Target, a DUF403 domain-containing protein from Gammaproteobacteria: MLSRTASELFWMARYLERAESYARVLDVTWKLSMIPRHSQQSRDLALPLNLSMTHELFQARHARFTMSNLLNFFALDGNNPCSIYSCVEMAWNNAHAVRGSLSAEVWESINATRIELRTLRQQGLGELGSDGFLSG

Starting design, a 67-residue minibinder: SKPYSIIKMLLKMIRKVGLKVAEEIIEKFEKQIDNGELEIDSEDIKVIEKLKKVIKRLKKEDKEDKN

Modelled complex:
């Protein structure tokens, strides 16, 4: 395997691991936000920002710390390099560059994942509680 | 709730594709190393070992999340 191909494969896996890490962080953040603990709620919601060090970028795009804003920022915001959307797009670019080296199953799986995220992004998350994917 | 459903969907979707990708990469690299077709340095070894740890974790968490 060529050195360039190895690099593309490694970065594909690293981007998907990063996406999974932030999905786990969102899962934890949601669960913590459901506990009735008034003094810690702001700290709990800041967890993904603390781990990604993206406070300034988040504040430039959103005025309030809300779970809806955090979900949009970390799931679908292409300007956030740590968002699941951005990580999957980068993994897809790696996969596309070496698709001849990938099994059809793996190529189709990453392509389907990218398409699903693009569909979610096009529909928007909106306010939580709408007929879309989120209500507020 | 819809936000929880979206988070759980994202987690399951990313874990599934991440596992498939990591397993294929490790299989390819180990075969090529065994055949002498690929030279890797100490940083590449660290990445491979990290991928193996990720696979182990993802298989454990996938079982826990399917309920």
């Amino acid at each position: 395997m060529l050195s360039r191909t190895a690099s593309e494969l490694f970065w594909m896996a690293r981007y998907l691991e990063r996406a999974e890490s932030y999905a786990r962080v969102l899962d934890v953040t949601w669960k913590l936000s459901m506990i009735p603990r008034h003094s810690q709620q702001s700290r709990d919601l800041a967890l993904p920002l603390n781990l990604s060090m993206t406070h300034e970028l988040f504040q430039a795009r959103h005025a309030r710390f809300t779970m809806s804003n955090l979900l949009n920022f970390f799931a679908l915001d292409g300007n956030n390099p740590c968002s699941i959307y951005s990580c999957v797009e980068m993994a897809w670019n790696n996969a596309h560059a070496v698709r001849g080296s990938l099994s059809a199953e793996v190529w189709e799986s990453i392509n389907a994942t990218r398409i699903e995220l693009r569909t979610l992004r096009q529909q928007g998350l909106g306010e939580l509680g709408s007929d879309g994917f989120l209500s507020g | 709730s819809k936000p929880y459903s979206i988070i759980k969907m994202l987690l399951k979707m990313i874990r599934k594709v991440g596992l498939k990708v990591a397993e294929e990469i490790i299989e390819k690299f180990e075969k090529q190393i065994d055949n002498g077709e690929l030279e890797i340095d100490s940083e590449d070894i660290k990445v491979i070992e990290k991928l193996k740890k990720v696979i182990k974790r993802l298989k454990k968490e996938d079982k826990e999340d399917k309920n």

The binder's first helix lay along a largely helical site, running from target W30 and L71, past I84 and L16, to L9 and F10. Charged target residues, including E17, E20, R24, D27 and E105, bordered this greasy strip. The binder's second helix ran beside target F10 through E20.

All structures and effects on binding here are a model's predictions, presumably reasonable but never measured. Each trial edited the incumbent, the best design so far.

## Trial 1

I14E + R15W changed an isoleucine resting on target A19, E20 and I84 and an arginine paired with target E20. Predicted binding was much weaker. The pose shifted, the new glutamate found no lasting contact, and the tryptophan took over the patch around target I84. A charge probably suited that hydrophobic patch poorly.

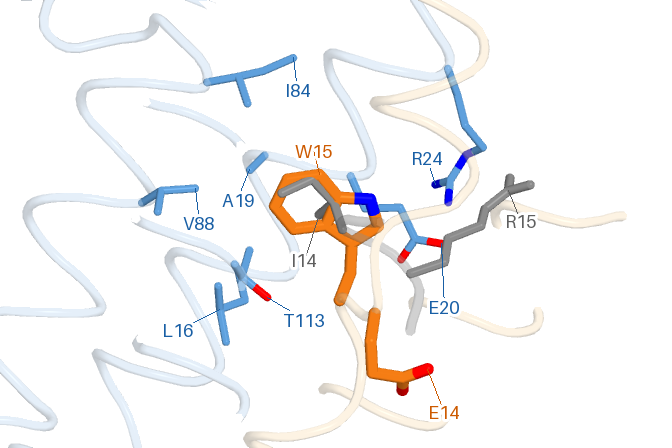
I14E and R15W near target E20 and I84, with old side chains gray, new ones orange and target residues blue. Throughout, dashed lines are the polar contacts of just the one model drawn; the discussion ignores those that don't recur across predictions.

## Trial 2

In V21W + D44Y, the valine had touched target M12, A13 and L16, and the aspartate target F10. The pair was predicted to diminish binding. The tryptophan added target V106, but the tyrosine only grazed the surface, and binder E24 lost its backbone hydrogen bond to target S103. The rings may have crowded their neighbours.

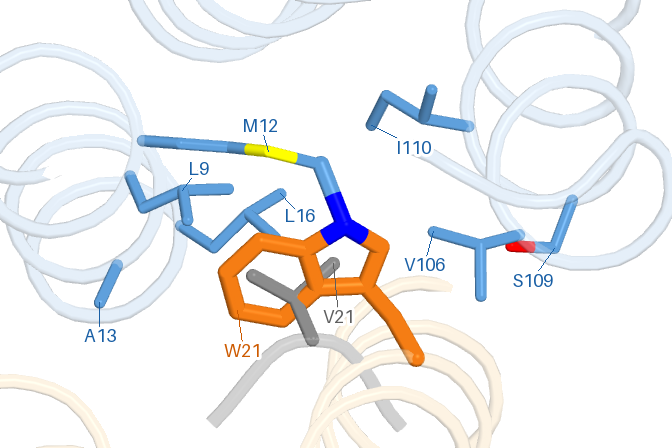
V21W among target M12, A13, L16 and V106.

## Trial 3

I7K + R15V + Q32V + E61L replaced an isoleucine nestled against target L26, D27, W30 and L71, the arginine paired with target E20, an uninvolved glutamine, and a glutamate near that same E20. Predicted binding was far weaker, and the binder could not be placed reliably. Putting lysine among hydrophobic side chains was one plausible cause.

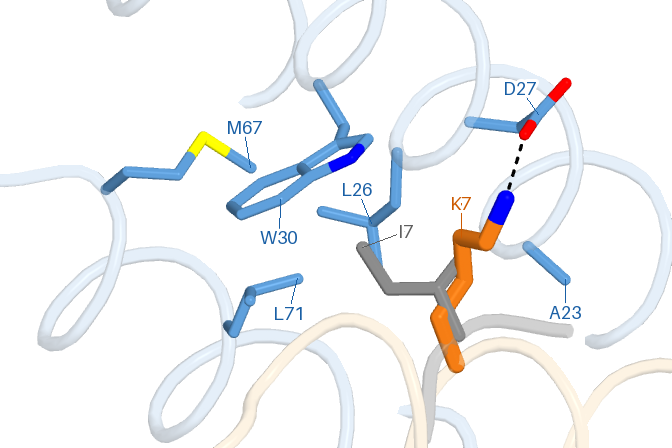
I7K beside target L26, W30 and L71.

## Trial 4

L11E + G18Y altered a leucine lying on target A23, R24 and D27 and a glycine that just reached target L16. The variant was predicted to bind more tightly and became the incumbent. The tyrosine covered target A13, L16 and E17, while the glutamate sat against target A23 and the like-charged D27. Filling the gap left by glycine seemed the likelier benefit, though neither edit was tried alone.

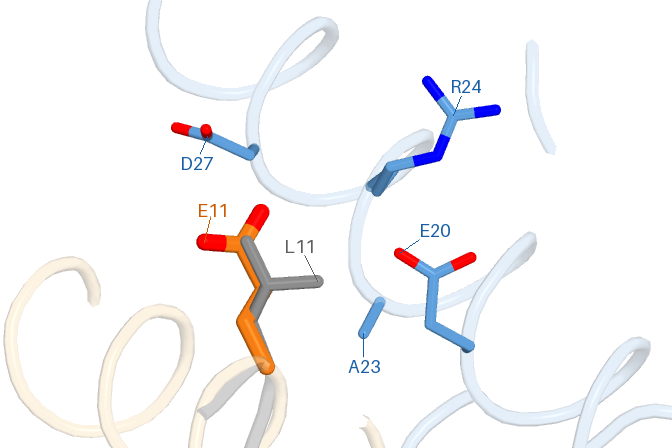
L11E near target A23, R24 and D27.

## Trial 5

Next came K2N + V21A + E24F + D44N. Binder K2 had no stable partner, V21 sat on target M12, A13 and L16, E24 hydrogen-bonded to target S103, and D44 brushed target F10. Predicted binding was about the same, so the incumbent stayed. The alanine made only faint contact, but the phenylalanine spread over target L9, L102, S103 and V106, perhaps making up for the losses.

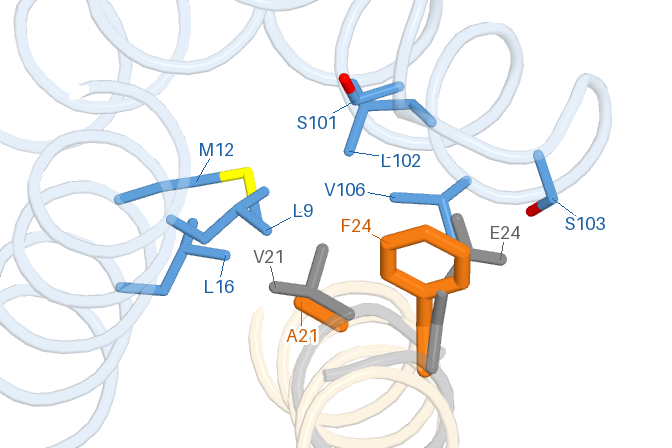
E24F and V21A near target M12, L102, S103 and V106.

## Trial 6

S1I + Y4E + E11I + Y18D changed the serine and tyrosine on target W30, the glutamate on target A23 and D27, and the tyrosine over target A13, L16 and E17. The set was predicted to diminish binding. The new aspartate lay close to target E17 and E20, so repulsion and lost aromatic packing probably contributed.

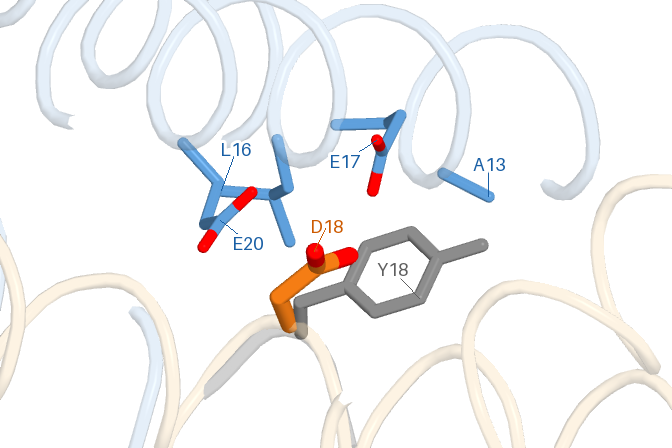
Y18D beside target L16, E17 and E20.

## Trial 7

Before K20E + V21E + E24K + K28M, binder K20 paired with target E105, V21 contacted target M12, A13 and L16, and E24 and K28 hydrogen-bonded to target S103 and S101, respectively. This variant was predicted to bind much more weakly. All those polar links vanished, and the glutamate at 21 met only target V106. Reversing charges while making a hydrophobic contact acidic likely undid this end of the interface.

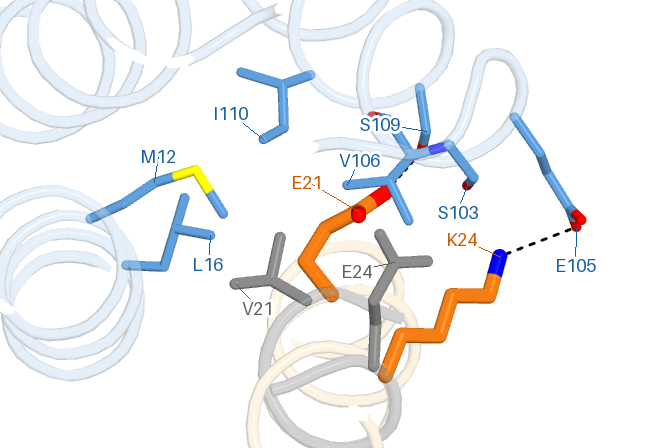
V21E and E24K near target L16, S103, E105 and V106.

## Trial 8

P3N + L10M swapped a proline on target W30 and a leucine on target I84. Predicted binding was essentially unchanged, and neither edit was kept. The asparagine added target L71 and F133, and the methionine added target A75. Both positions seemed tolerant, but wider contact brought no evident gain.

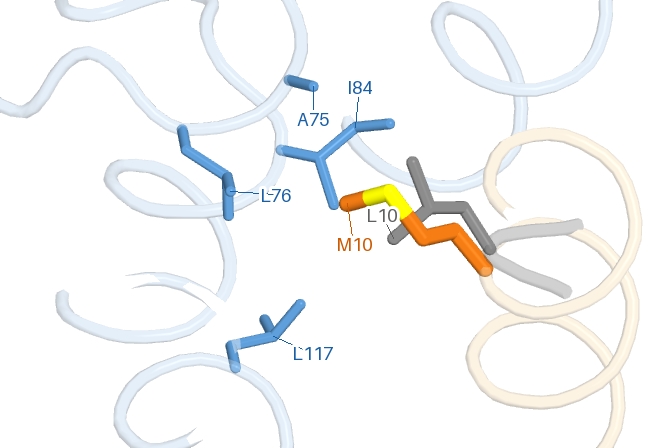
L10M near target A75 and I84.

## Trial 9

R15D + V17P + V54I + E61L involved the arginine paired with target E20, a valine on target L16, S109 and I110, a valine skimming target E17, and the glutamate near target E20. Predicted binding was far weaker, with no dependable placement of the binder. Proline probably disrupted the main helix, and aspartate may have repelled target E20.

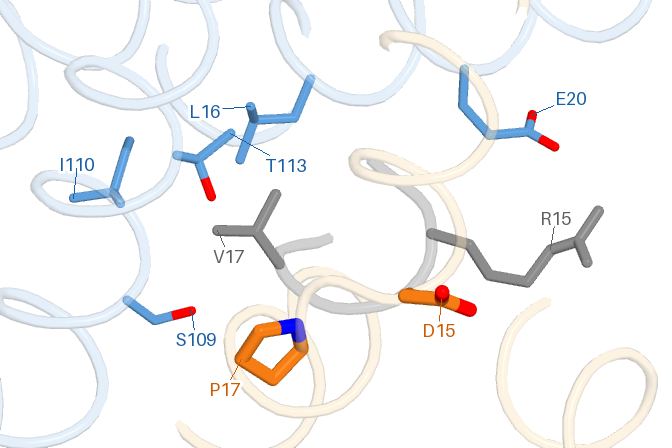
V17P and R15D near target L16, E20 and I110, with the variant overlaid on the incumbent's pose.

## Trial 10

In F29L + L38I + L58Q + E61A, binder F29 had touched target A6 and F10, L38 target L2, and L58 target E20, with E61 nearby. The edits were predicted to diminish binding. Positions 29 and 38 still made hydrophobic contacts, but 58 and 61 disengaged, and binder R57 lost its salt bridge to target E20. A looser second helix was a possible explanation.

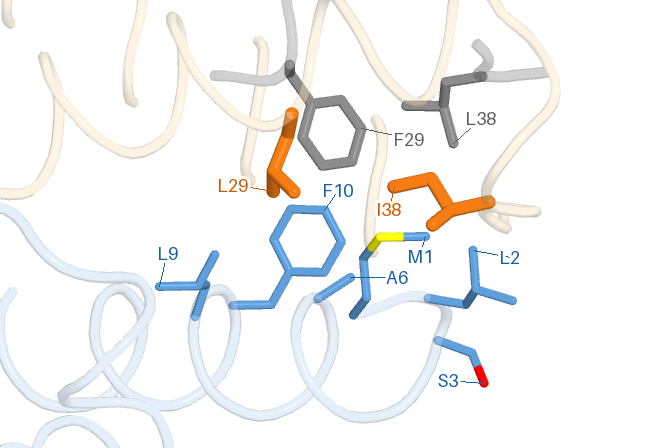
F29L and L38I near target L2, A6, L9 and F10.

## Trial 11

V17W + V21I enlarged the valines flanking target L16, which also touched target S109 and I110 (from 17) and M12 and A13 (from 21). The result was predicted to bind much more weakly. The tryptophan reached target V88 and A91, but binder Y18 left target A13 and binder I25 left target F10. The added bulk may have pushed the helix out of its seat.

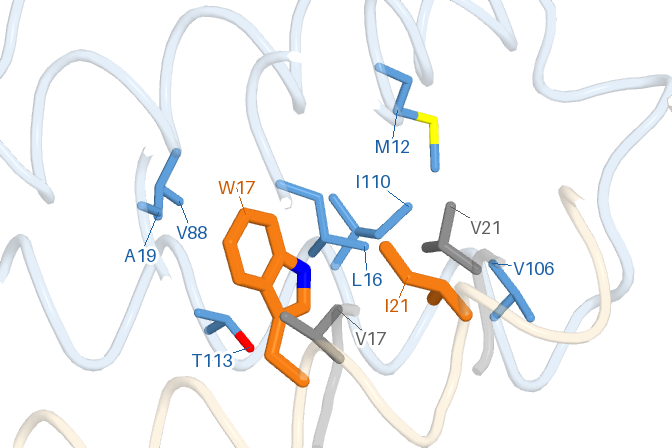
V17W and V21I among target L16, V88, V106 and I110.

## Trial 12

K2R + M13R + I14M + K50H changed the unpartnered lysine, a methionine on target T113, E116 and L117, the isoleucine on target A19, E20 and I84, and a lysine paired with target E17. Predicted binding was stronger, making this the new incumbent.

Binder R2 and R13 formed salt bridges with target E127 and E116, respectively. Binder M14 extended to target V88 and T113, and H50 hydrogen-bonded to target E17. Matched charges and deeper packing probably both helped, although the edits were not separated. The gain came despite binder R15 losing its bridge to target E20.

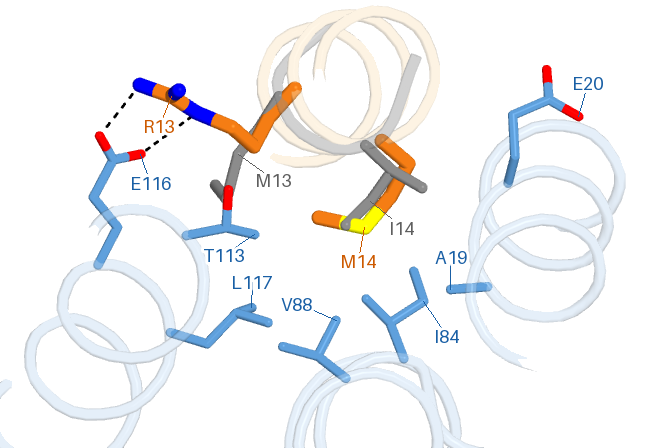
I14M and M13R near target I84, V88, T113 and E116.

## Trial 13

I25V + L51Y + L58D + D65N replaced an isoleucine on target L9 and F10, a leucine just reaching target A13, the leucine on target E20, and an aspartate with no regular contact. The combination was predicted to diminish binding sharply. The tyrosine hydrogen-bonded to the target backbone and the new aspartate paired with target R24, but the valine fell short of target F10. Lost hydrophobic fit may have outweighed those polar gains.

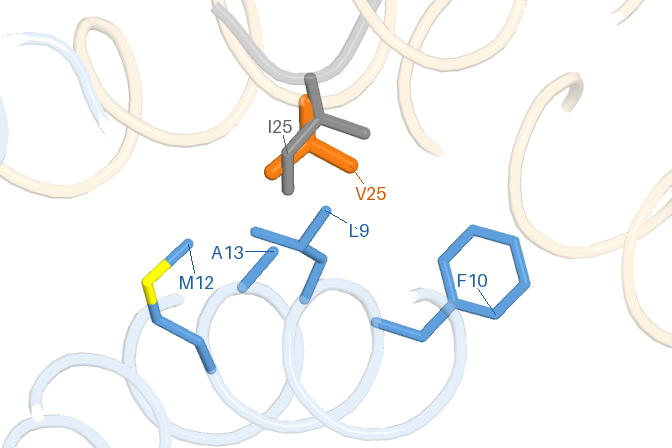
I25V beside target L9 and F10.

## Trial 14

Ahead of Y4R + E11A + E24F + D41S, binder Y4 engaged target D27, W30 and K31, E11 touched target A23 and R24, E24 bonded to target S103, and D41 grazed target M1. Predicted binding held about level, and the incumbent remained. The arginine paired with target D27 while binder K8 lost that partner, and the phenylalanine again covered target L102, S103 and V106. These looked like even trades. The alanine hardly touched the target, suggesting that glutamate at 11 was dispensable.

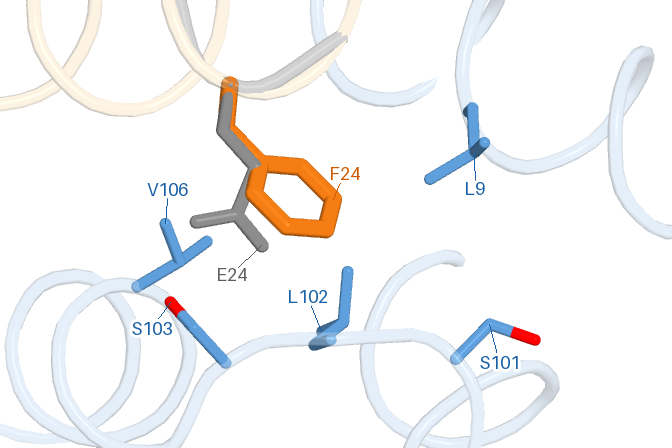
E24F against target L102, S103 and V106.

## Trial 15

E24L + I25W + D44F + E61D altered the glutamate bonded to target S103, the isoleucine on target L9 and F10, an aspartate on target L2 and F10, and the glutamate near target E20. Predicted binding was much weaker. The leucine gave up target S103, and the tryptophan extended to target A13, which binder Y18 no longer touched. Together with trial 13, this suggested a narrow size preference at 25, though both trials carried other edits.

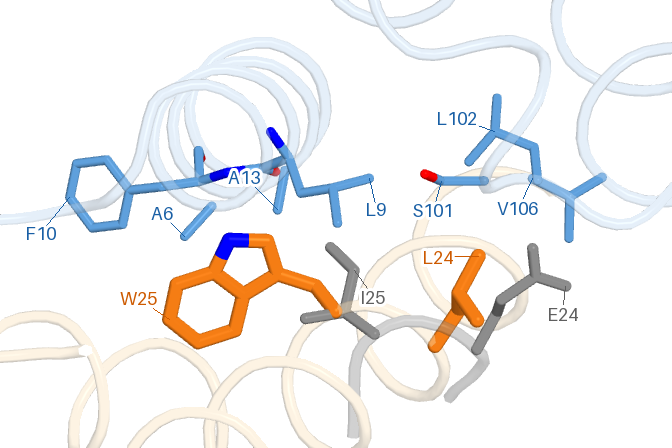
I25W and E24L near target F10, A13, L102 and V106.

## Trial 16

P3Q + K8Q changed a proline lightly touching target W30 and L71 and the lysine paired with target D27. Predicted binding was much the same, so neither was carried forward. Glutamine 3 settled against target L71, while glutamine 8 lost contact. That salt bridge was apparently minor or easily offset.

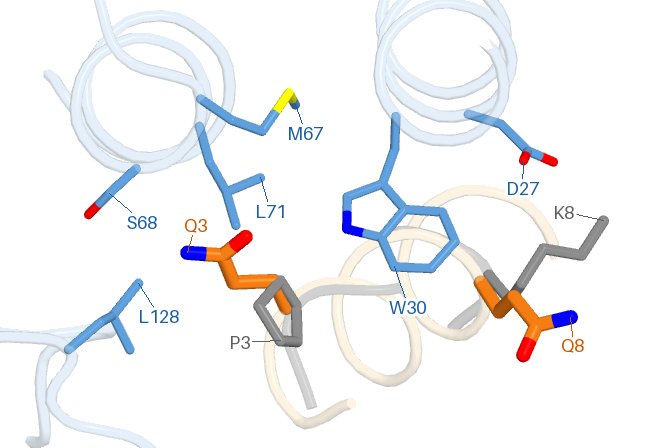
P3Q and K8Q near target D27, W30 and L71.

## Trial 17

In S1H + V21I + E24R + V54F, binder S1 had brushed target W30, V21 contacted target M12, A13, L16 and I110, E24 bonded to target S103, and V54 skimmed target E17. The variant was predicted to bind far more weakly. The arginine paired with target E105, but the hydrogen bonds to target S103 and S101 disappeared, and the isoleucine missed target A13. As in trial 11, a larger residue at 21 may have unseated the helix.

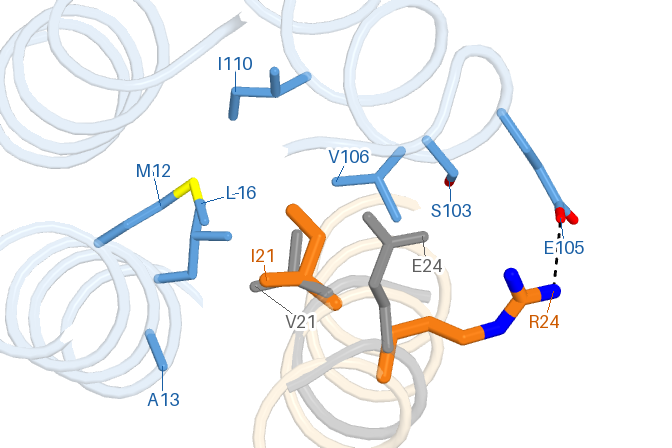
V21I and E24R near target L16, S103, E105 and V106.

## The resulting design

The best design came from trial 12: SRPYSIIKMLEKRMRKVYLKVAEEIIEKFEKQIDNGELEIDSEDIKVIEHLKKVIKRLKKEDKEDKN

It carried K2R + L11E + M13R + I14M + G18Y + K50H. Its interface was modelled with confidence, and its predicted binding was much stronger than the starting design's.

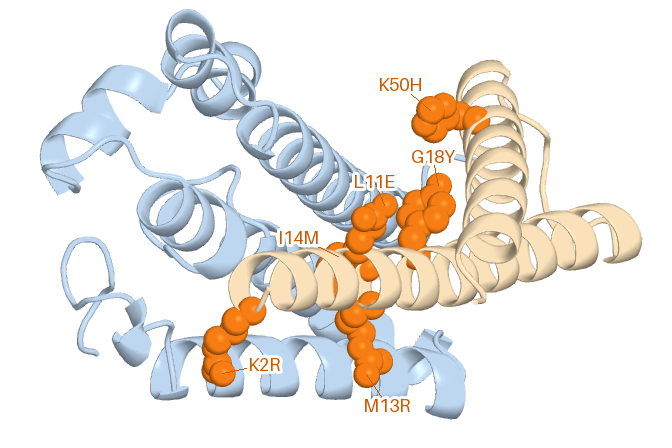
The final complex, with the target pale blue, the binder pale orange and side chains differing from the start as orange spheres.

## What the target wants

The predictions favored a helix with a well-fitted hydrophobic face, though grouped edits left individual preferences inferred. On the binder, that meant isoleucine at 7 against target L26, W30 and L71, leucine or methionine at 10, and methionine at 14 reaching target I84 and V88. It also meant small hydrophobic residues at 17 and 21 around target L16, tyrosine at 18 across target A13 to E17, and isoleucine at 25 on target L9 and F10.

At the margins, they favored positive binder residues at 2, 13 and 20, facing target E127, E116 and E105. Binder position 24 accepted glutamate or phenylalanine against target S103, and leucine at 58 was worth keeping.

Predicted binding was weaker in designs with charges at binder 7, 14 or 21, aspartate at 18, proline at 17, extra bulk at 17, 21, 25 or 44, or lysine, arginine or leucine at 24. Every design that replaced binder R15 also lost ground, although its salt bridge did not seem essential. New contacts seldom appeared to help when they disturbed the helix's existing fit.